The target is a spore coat protein from Bacillota: MSLNLSQKERMLLNDQKSHEQICIQKYNNYASQAQDPELKRLFSTYAGQEQQHLNTINQILAGQVPNTNQQQSQQGQQASAMSQAQTAGQVGMKNQNDAALCEDMLMTEKYVSGVYNISIFEFADANVRQALNHIQKEEQQHGEGIFNYMKSHGMYNVQQ

The starting design is a 75-residue minibinder: DDEAFAREFQREKERFLESSGKYSPELRKAAKEAAYYYQEYQWSPFSGDEKAKKKFLKALKKFKKAMKKELKKQQ

Structure prediction before any mutation:
Amino acid sequence: MSLNLSQKERMLLNDQKSHEQICIQKYNNYASQAQDPELKRLFSTYAGQEQQHLNTINQILAGQVPNTNQQQSQQGQQASAMSQAQTAGQVGMKNQNDAALCEDMLMTEKYVSGVYNISIFEFADANVRQALNHIQKEEQQHGEGIFNYMKSHGMYNVQQ
Amino acid sequence: DDEAFAREFQREKERFLESSGKYSPELRKAAKEAAYYYQEYQWSPFSGDEKAKKKFLKALKKFKKAMKKELKKQQ
Repeated sequence: MSLNLSQKERMLLNDQKSHEQICIQKYNNYASQAQDPELKRLFSTYAGQEQQHLNTINQILAGQVPNTNQQQSQQGQQASAMSQAQTAGQVGMKNQNDAALCEDMLMTEKYVSGVYNISIFEFADANVRQALNHIQKEEQQHGEGIFNYMKSHGMYNVQQ
Repeated sequence: DDEAFAREFQREKERFLESSGKYSPELRKAAKEAAYYYQEYQWSPFSGDEKAKKKFLKALKKFKKAMKKELKKQQ
């Protein structure tokens, strides 16, 4: 398959490429900094998914459209279910480090998800729109996963 | 409830994304507005924006109406 991307479409994809590269770096760095092993695994899982997003964007920029992997990727609900905390929050005070990492990644995911959510409608090719929609859905699921982790560990709604 | 509205938005978005045809500028504008306010609504528990839900529901209604109109034209 061969895509003929407009200049605007190419600019949007290059912006998204940069966002995905930052997400990969942040998730990997924060996985190393997190104190809770559960959070380390959550961030590492999300870093891997961001790498897949980057690969998809690079394929589109090269004129290729990602294929039917969307059907298997709809099981991304398992990542959200995996982050449905099985742990009642136990020691919230000692995890101020981890709470700060989660808050930063929530803000990052809101920004990235929002950019995808609006830009999708600017693409002419339906397969490209579906691929970007899949990525946006996973970014939202990352936010939900981090939010649920914070709730189960007593980190959400700390007043400042 | 809130999950129902989220499902409605996602359903209309999928209809838009699956179309092979060109949509009118008016439909695209309604879709982008609904997507923008949906995002603000989803994140409102963190931001504290209590107006987000009302704006999203208004934009969702416009998007649903525009989508129905466009799909009828495509038969």

The site is a largely helical surface of the target, where hydrophobic L106, I118, I120, F121 and F147 lie among polar N117, N133, Q136 and Q140 and charged K110, E122 and R129. The binder meets it mainly with its first two helices and the loop between them. Below, every residue numbered above 100 is the target's, and the rest are the binder's. All structures and effects on binding are computed predictions, not measurements. Each variant is compared with the baseline, the best design up to that point.

Q: Does the Q10D variant bind more tightly or more loosely than the baseline?

A: Neither; it is predicted to bind about as well. Position 10, in helix 1, makes no steady contact with the target as either glutamine or aspartate, which probably explains why the added charge matters little. Q10 stays.

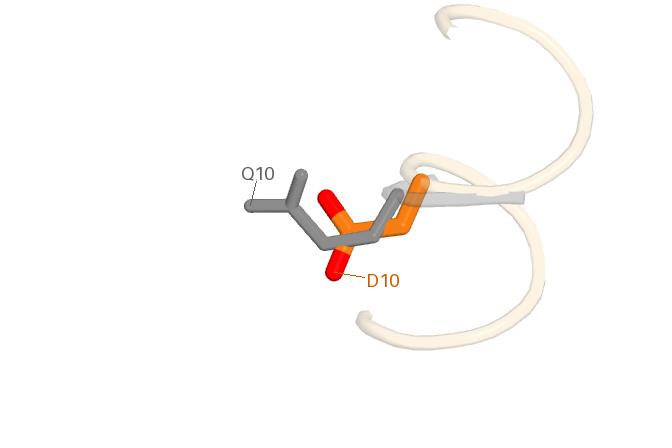
Q10D is shown with the old side chain gray and the new one orange; target residues, blue in close-ups, are too distant to appear here. These views use one predicted model apiece and draw its polar contacts as dashes; the discussion ignores those that don't recur across predictions.

Q: How should S20P be tagged: better, worse or tie?

A: Better, by prediction, and it becomes the baseline. The loop serine has no steady contact, and proline only grazes target A124 and R129. Elsewhere, binder R28 gains a salt bridge to E122, K32 packs against I118, and Q39 hydrogen-bonds to S113. Proline restricts the backbone, so it may help by holding the loop in a shape that seats helix 2 well.

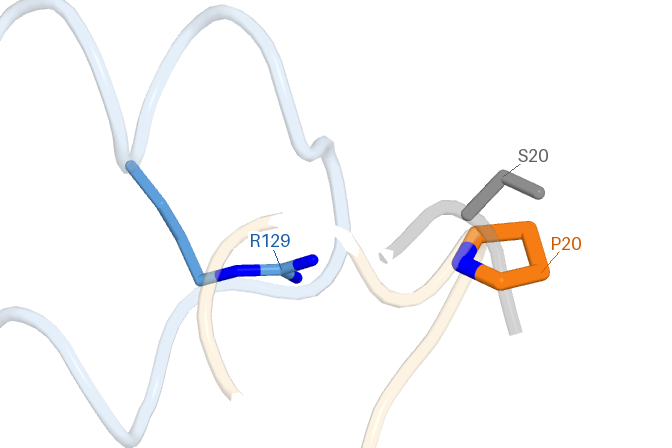
S20P is shown beside target R129.

Q: Does K13Y make the binder more effective or less?

A: Far less effective, the prediction says, so K13 stays. From helix 1, the lysine hydrogen-bonds to target N117, N133 and Q136 and rests against F121. Tyrosine lies against F121 and N133 but makes none of those bonds, and the salt bridges from binder R28 and K32 to E122 also go. Lysine's flexible, charged tip appears to suit this cluster of amides much better than a rigid ring does.

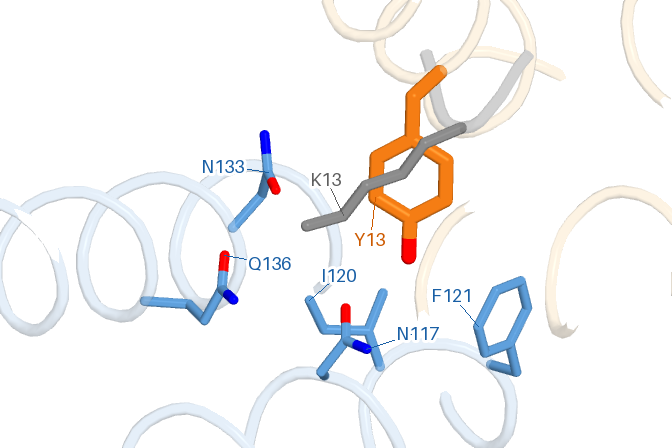
K13Y is shown with target N117, I120, F121, N133 and Q136.

Q: Relative to the baseline, is the P45V variant a tighter or a looser binder?

A: Neither; its predicted affinity is about the same, and P45 stays. The proline, in helix 2, makes a backbone hydrogen bond to target Y156, whereas valine just brushes F147. Other contacts come and go, perhaps cancelling out: binder L17, for instance, trades I120 for Q130.

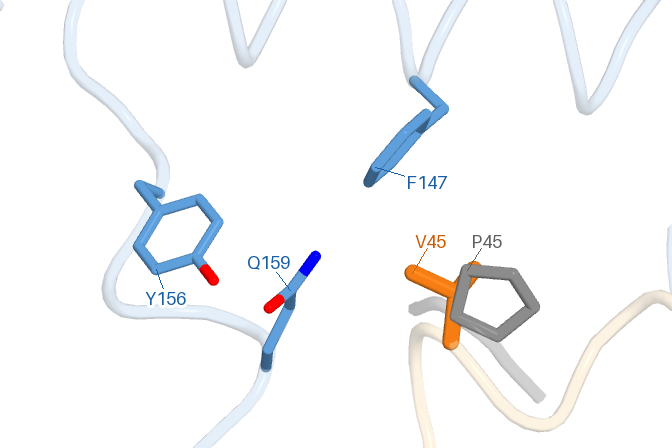
P45V is shown with target F147, Y156 and Q159.

Q: How does F16K affect the binder?

A: It is expected to underperform the baseline by a wide margin, so F16 stays. The helix 1 phenylalanine packs against target F121, while lysine finds no steady partner. Binder Y23 and R28 pick up contact with F121, but Y36, Q39 and F46 lose contacts along helix 2. The target's aromatic ring seems to need a hydrophobic neighbour here.

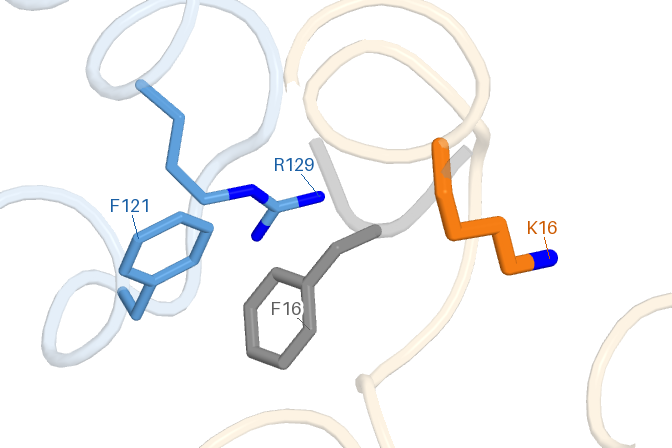
F16K is shown with target F121 and R129.

Q: What is the call on E14Q, L17M, A31G and W43F together: keep, cut or indifferent?

A: Keep; predicted binding improves, and all four enter the baseline. In helix 1, E14Q gives up a hydrogen bond to target N133 and a salt bridge to K137 for a faint touch on Q130, while M17 preserves leucine's contacts with I120, R129 and N133. In helix 2, G31 nearly loses alanine's contact with F121, and F43 holds only K110, where tryptophan also reaches L106, E109 and G143.

Binder A35 gains packing against I118, as does F63 of helix 3 against F121. The mutated positions mostly lose contacts, so these do not explain the gain, and no single mutation can take the credit.

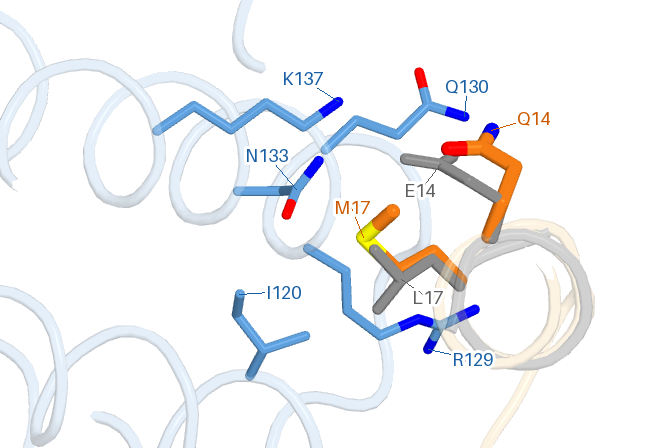
L17M and E14Q are shown with target I120, R129, Q130, N133 and K137.

Q: Does a variant with Q14I, K32Q, Y38F and F43W bind more tightly or more loosely?

A: Much more loosely, as modelled, and none of it is kept. I14 loses the light touch on target Q130. In helix 2, Q32 replaces the salt bridge to E122 with hydrogen bonds to E122 and the I118 backbone, and F38, lacking tyrosine's hydroxyl, loses the bond to Q140. W43 spreads beyond K110 to L106, E109, Q140 and G143, yet this does not rescue the variant. The lost polar interactions may be responsible, but their effects cannot be separated.

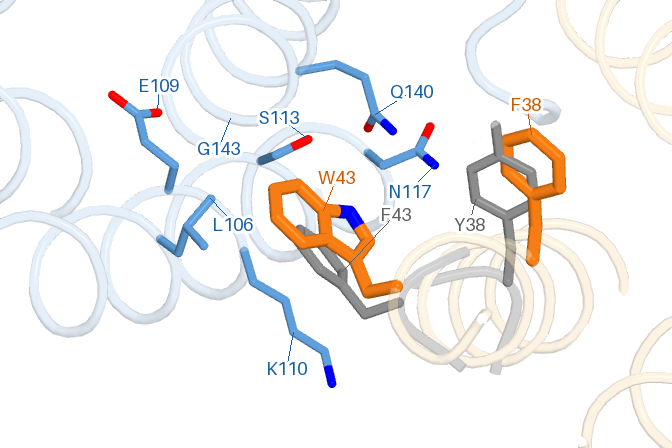
F43W and Y38F are shown with target L106, E109, K110, S113, N117, Q140 and G143.

Q: Is M17I better, worse or a tie?

A: Better in predicted binding, so I17 joins the baseline. Isoleucine keeps methionine's packing against target I120, R129 and N133 and its backbone hydrogen bond to R129. It also reaches Q130, to which binder Q14 now hydrogen-bonds. A branched, less flexible hydrophobic side chain may fit this patch more snugly.

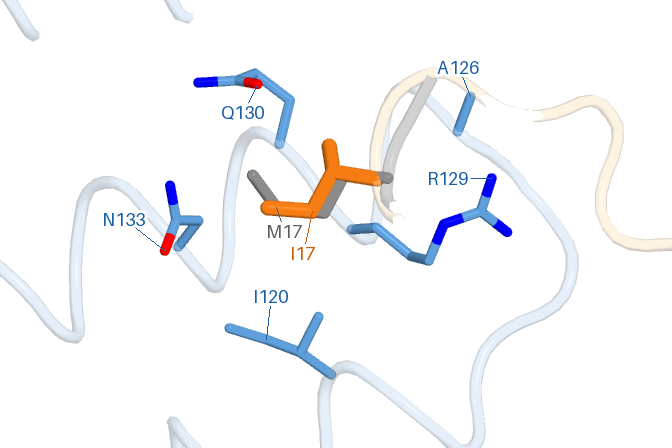
M17I is shown with target I120, A126, R129, Q130 and N133.

Q: Does K13D change how effectively the design binds?

A: Yes, it is predicted to be far less effective, and K13 stays. Aspartate only skims target N117, F121 and N133, making none of lysine's hydrogen bonds. The bonds from binder Q14 to Q130 and Y38 to Q140 also disappear. Together with K13Y, this suggests a need for a long, flexible hydrogen-bond donor, perhaps a positively charged one.

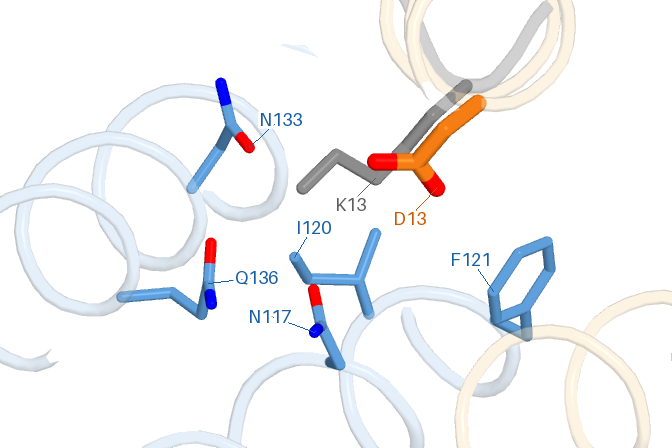
K13D is shown with target N117, I120, F121, N133 and Q136.

Q: Do Q10E, S19E, K32L and F46Y together give a tighter or a looser binder?

A: Looser, by prediction, so the baseline stands. E10 gains a salt bridge to target K137, and E19 keeps the loop's backbone bond to R129. In helix 2, Y46 meets F147 and Y156, where this baseline's F46 has no steady contact. L32 still lies against I118, F121 and E122 but cannot form the salt bridge, and binder Y38 and Q39 lose their bonds to Q140 and S113. Those losses may outweigh the gains, though no one mutation can be blamed.

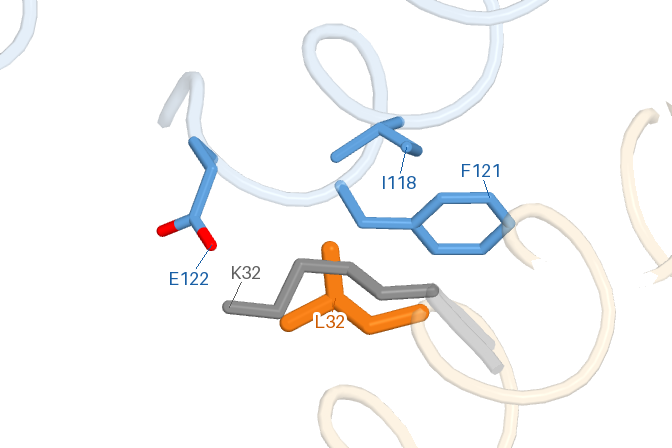
K32L is shown with target I118, F121 and E122.

Q: How does S19T compare with the baseline?

A: It probably matches it in computed binding, and S19 stays. Either residue bonds to target R129 through the loop's backbone, so the side chain likely matters little. Binder I17 loses its own backbone bond to R129 at no evident cost.

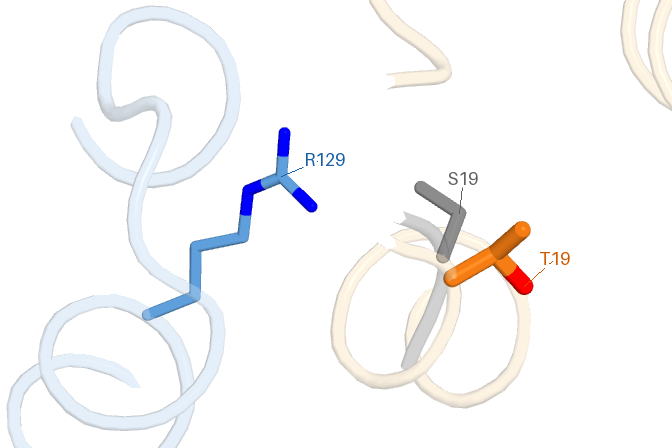
S19T is shown beside target R129.

Q: Is Q39T a case of keep, cut or indifferent?

A: Keep; modelled binding improves, and T39 enters the baseline. In helix 2, glutamine hydrogen-bonds to target S113 and the K110 backbone and touches G114, whereas threonine simply packs against K110 and G114. Further along, binder Q42 gains a bond to Q140, F43 reaches E109, and F46 reaches L106. The shorter side chain may let the helix settle against the surface that the target's glycine leaves open.

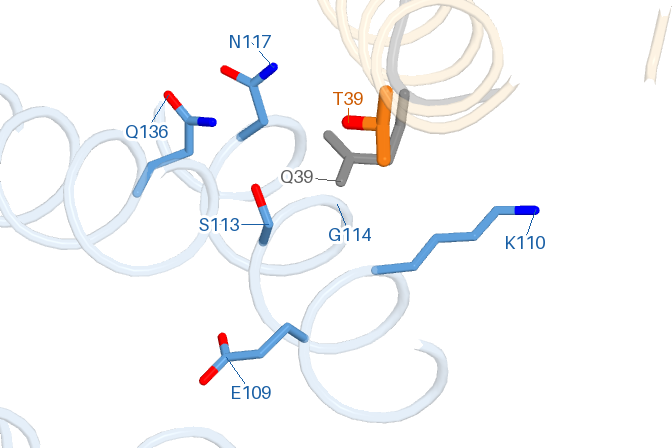
Q39T is shown with target E109, K110, S113, G114, N117 and Q136.

Q: Does the K22R variant hold the target more tightly or more loosely?

A: Neither; it is expected to bind about as well, so K22 stays. This loop position keeps its positive charge and has no steady target contact either way. Binder K13 regains packing against F121 without a clear benefit.

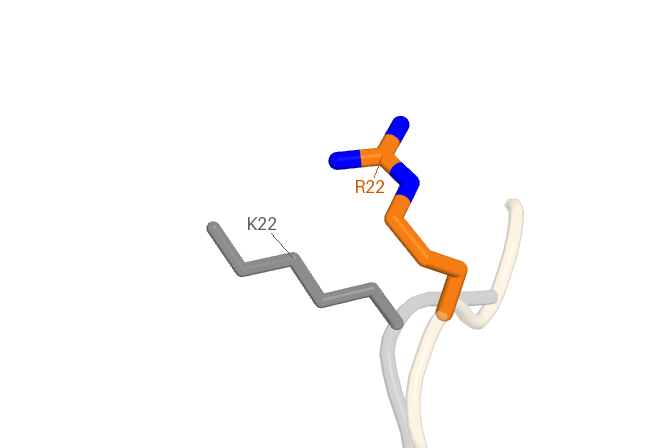
K22R is shown with no target residue near enough to draw.

Q: Which tag fits Q14W, K32R, A35Q and Q42Y combined: better, worse or tie?

A: Worse, by a large predicted margin, and all are discarded. W14 swaps a hydrogen bond to target Q130 for packing, R32 keeps the E122 salt bridge, and Y42 bonds to E144 and the Q140 backbone in place of glutamine's bond to Q140. In helix 2, the small A35 sits against N117 and I118, while Q35 contacts N117, F121 and Q136.

Binder K13 loses its bond to N117, although T39 gains one, and F9 and Y36 lose packing. Q35 may crowd the lysine's partners, but this variant cannot isolate that effect.

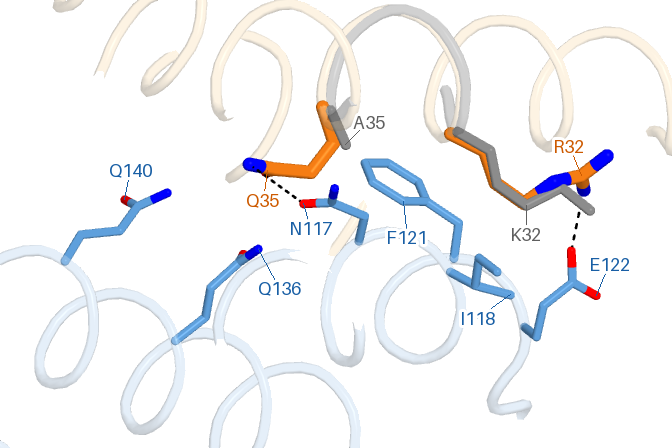
K32R and A35Q are shown with target N117, I118, F121, E122, Q136 and Q140.

Q: Does F46M make the binder more effective or less?

A: About equally effective, as modelled, so F46 stays. Phenylalanine lies against target E103, L106, M107 and F147. Methionine keeps L106 and F147 and exchanges the others for G143 and E144, so either hydrophobic side chain seems able to cover this patch.

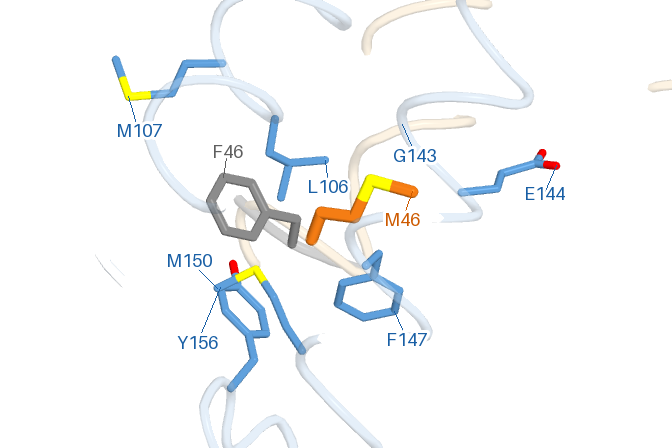
F46M is shown with target L106, M107, G143, E144, F147, M150 and Y156.

Q: Relative to the baseline, is the R11E variant tighter or looser?

A: Neither; predicted affinity is about level, and R11 stays. Neither side chain at this helix 1 position engages the target steadily, which is probably why reversing the charge is tolerated.

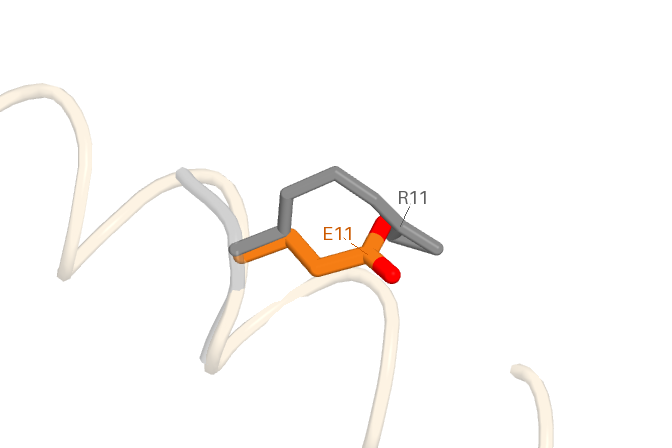
R11E is shown with no target residue near enough to draw.

The best design overall carries E14Q, L17I, S20P, A31G, Q39T and W43F. Its interface is modelled with confidence, and it is predicted to bind far better than the starting design.

Its sequence is: DDEAFAREFQREKQRFIESPGKYSPELRKAGKEAAYYYTEYQFSPFSGDEKAKKKFLKALKKFKKAMKKELKKQQ

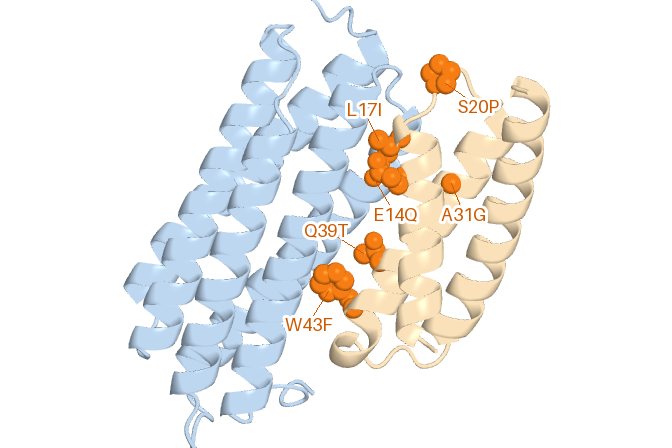
The final complex is shown with the target pale blue, the binder pale orange and the side chains that differ from the start as orange spheres.

On helix 1, the predictions favor lysine at 13 to bond with target N117, N133 and Q136, phenylalanine at 16 against F121, and isoleucine over methionine at 17, against I120 and R129. In the loop, they favor proline at 20, beside a backbone bond from 19 to R129.

On helix 2, they favor compact threonine at 39 over target G114, and accept phenylalanine or methionine at 46 against L106 and F147. The best design also pairs K32 with E122, keeps 35 small, bonds Y38 and Q42 to Q140, and lays F43 against L106 and K110, though the evidence for these comes only from combined mutations.

The single mutations tried at binder positions 10, 11, 19, 22 and 45 make little predicted difference. The changes to avoid most clearly are tyrosine or aspartate at 13 and lysine at 16, which give up the hydrogen bonds to the target's amide cluster or the aromatic partner of its F121.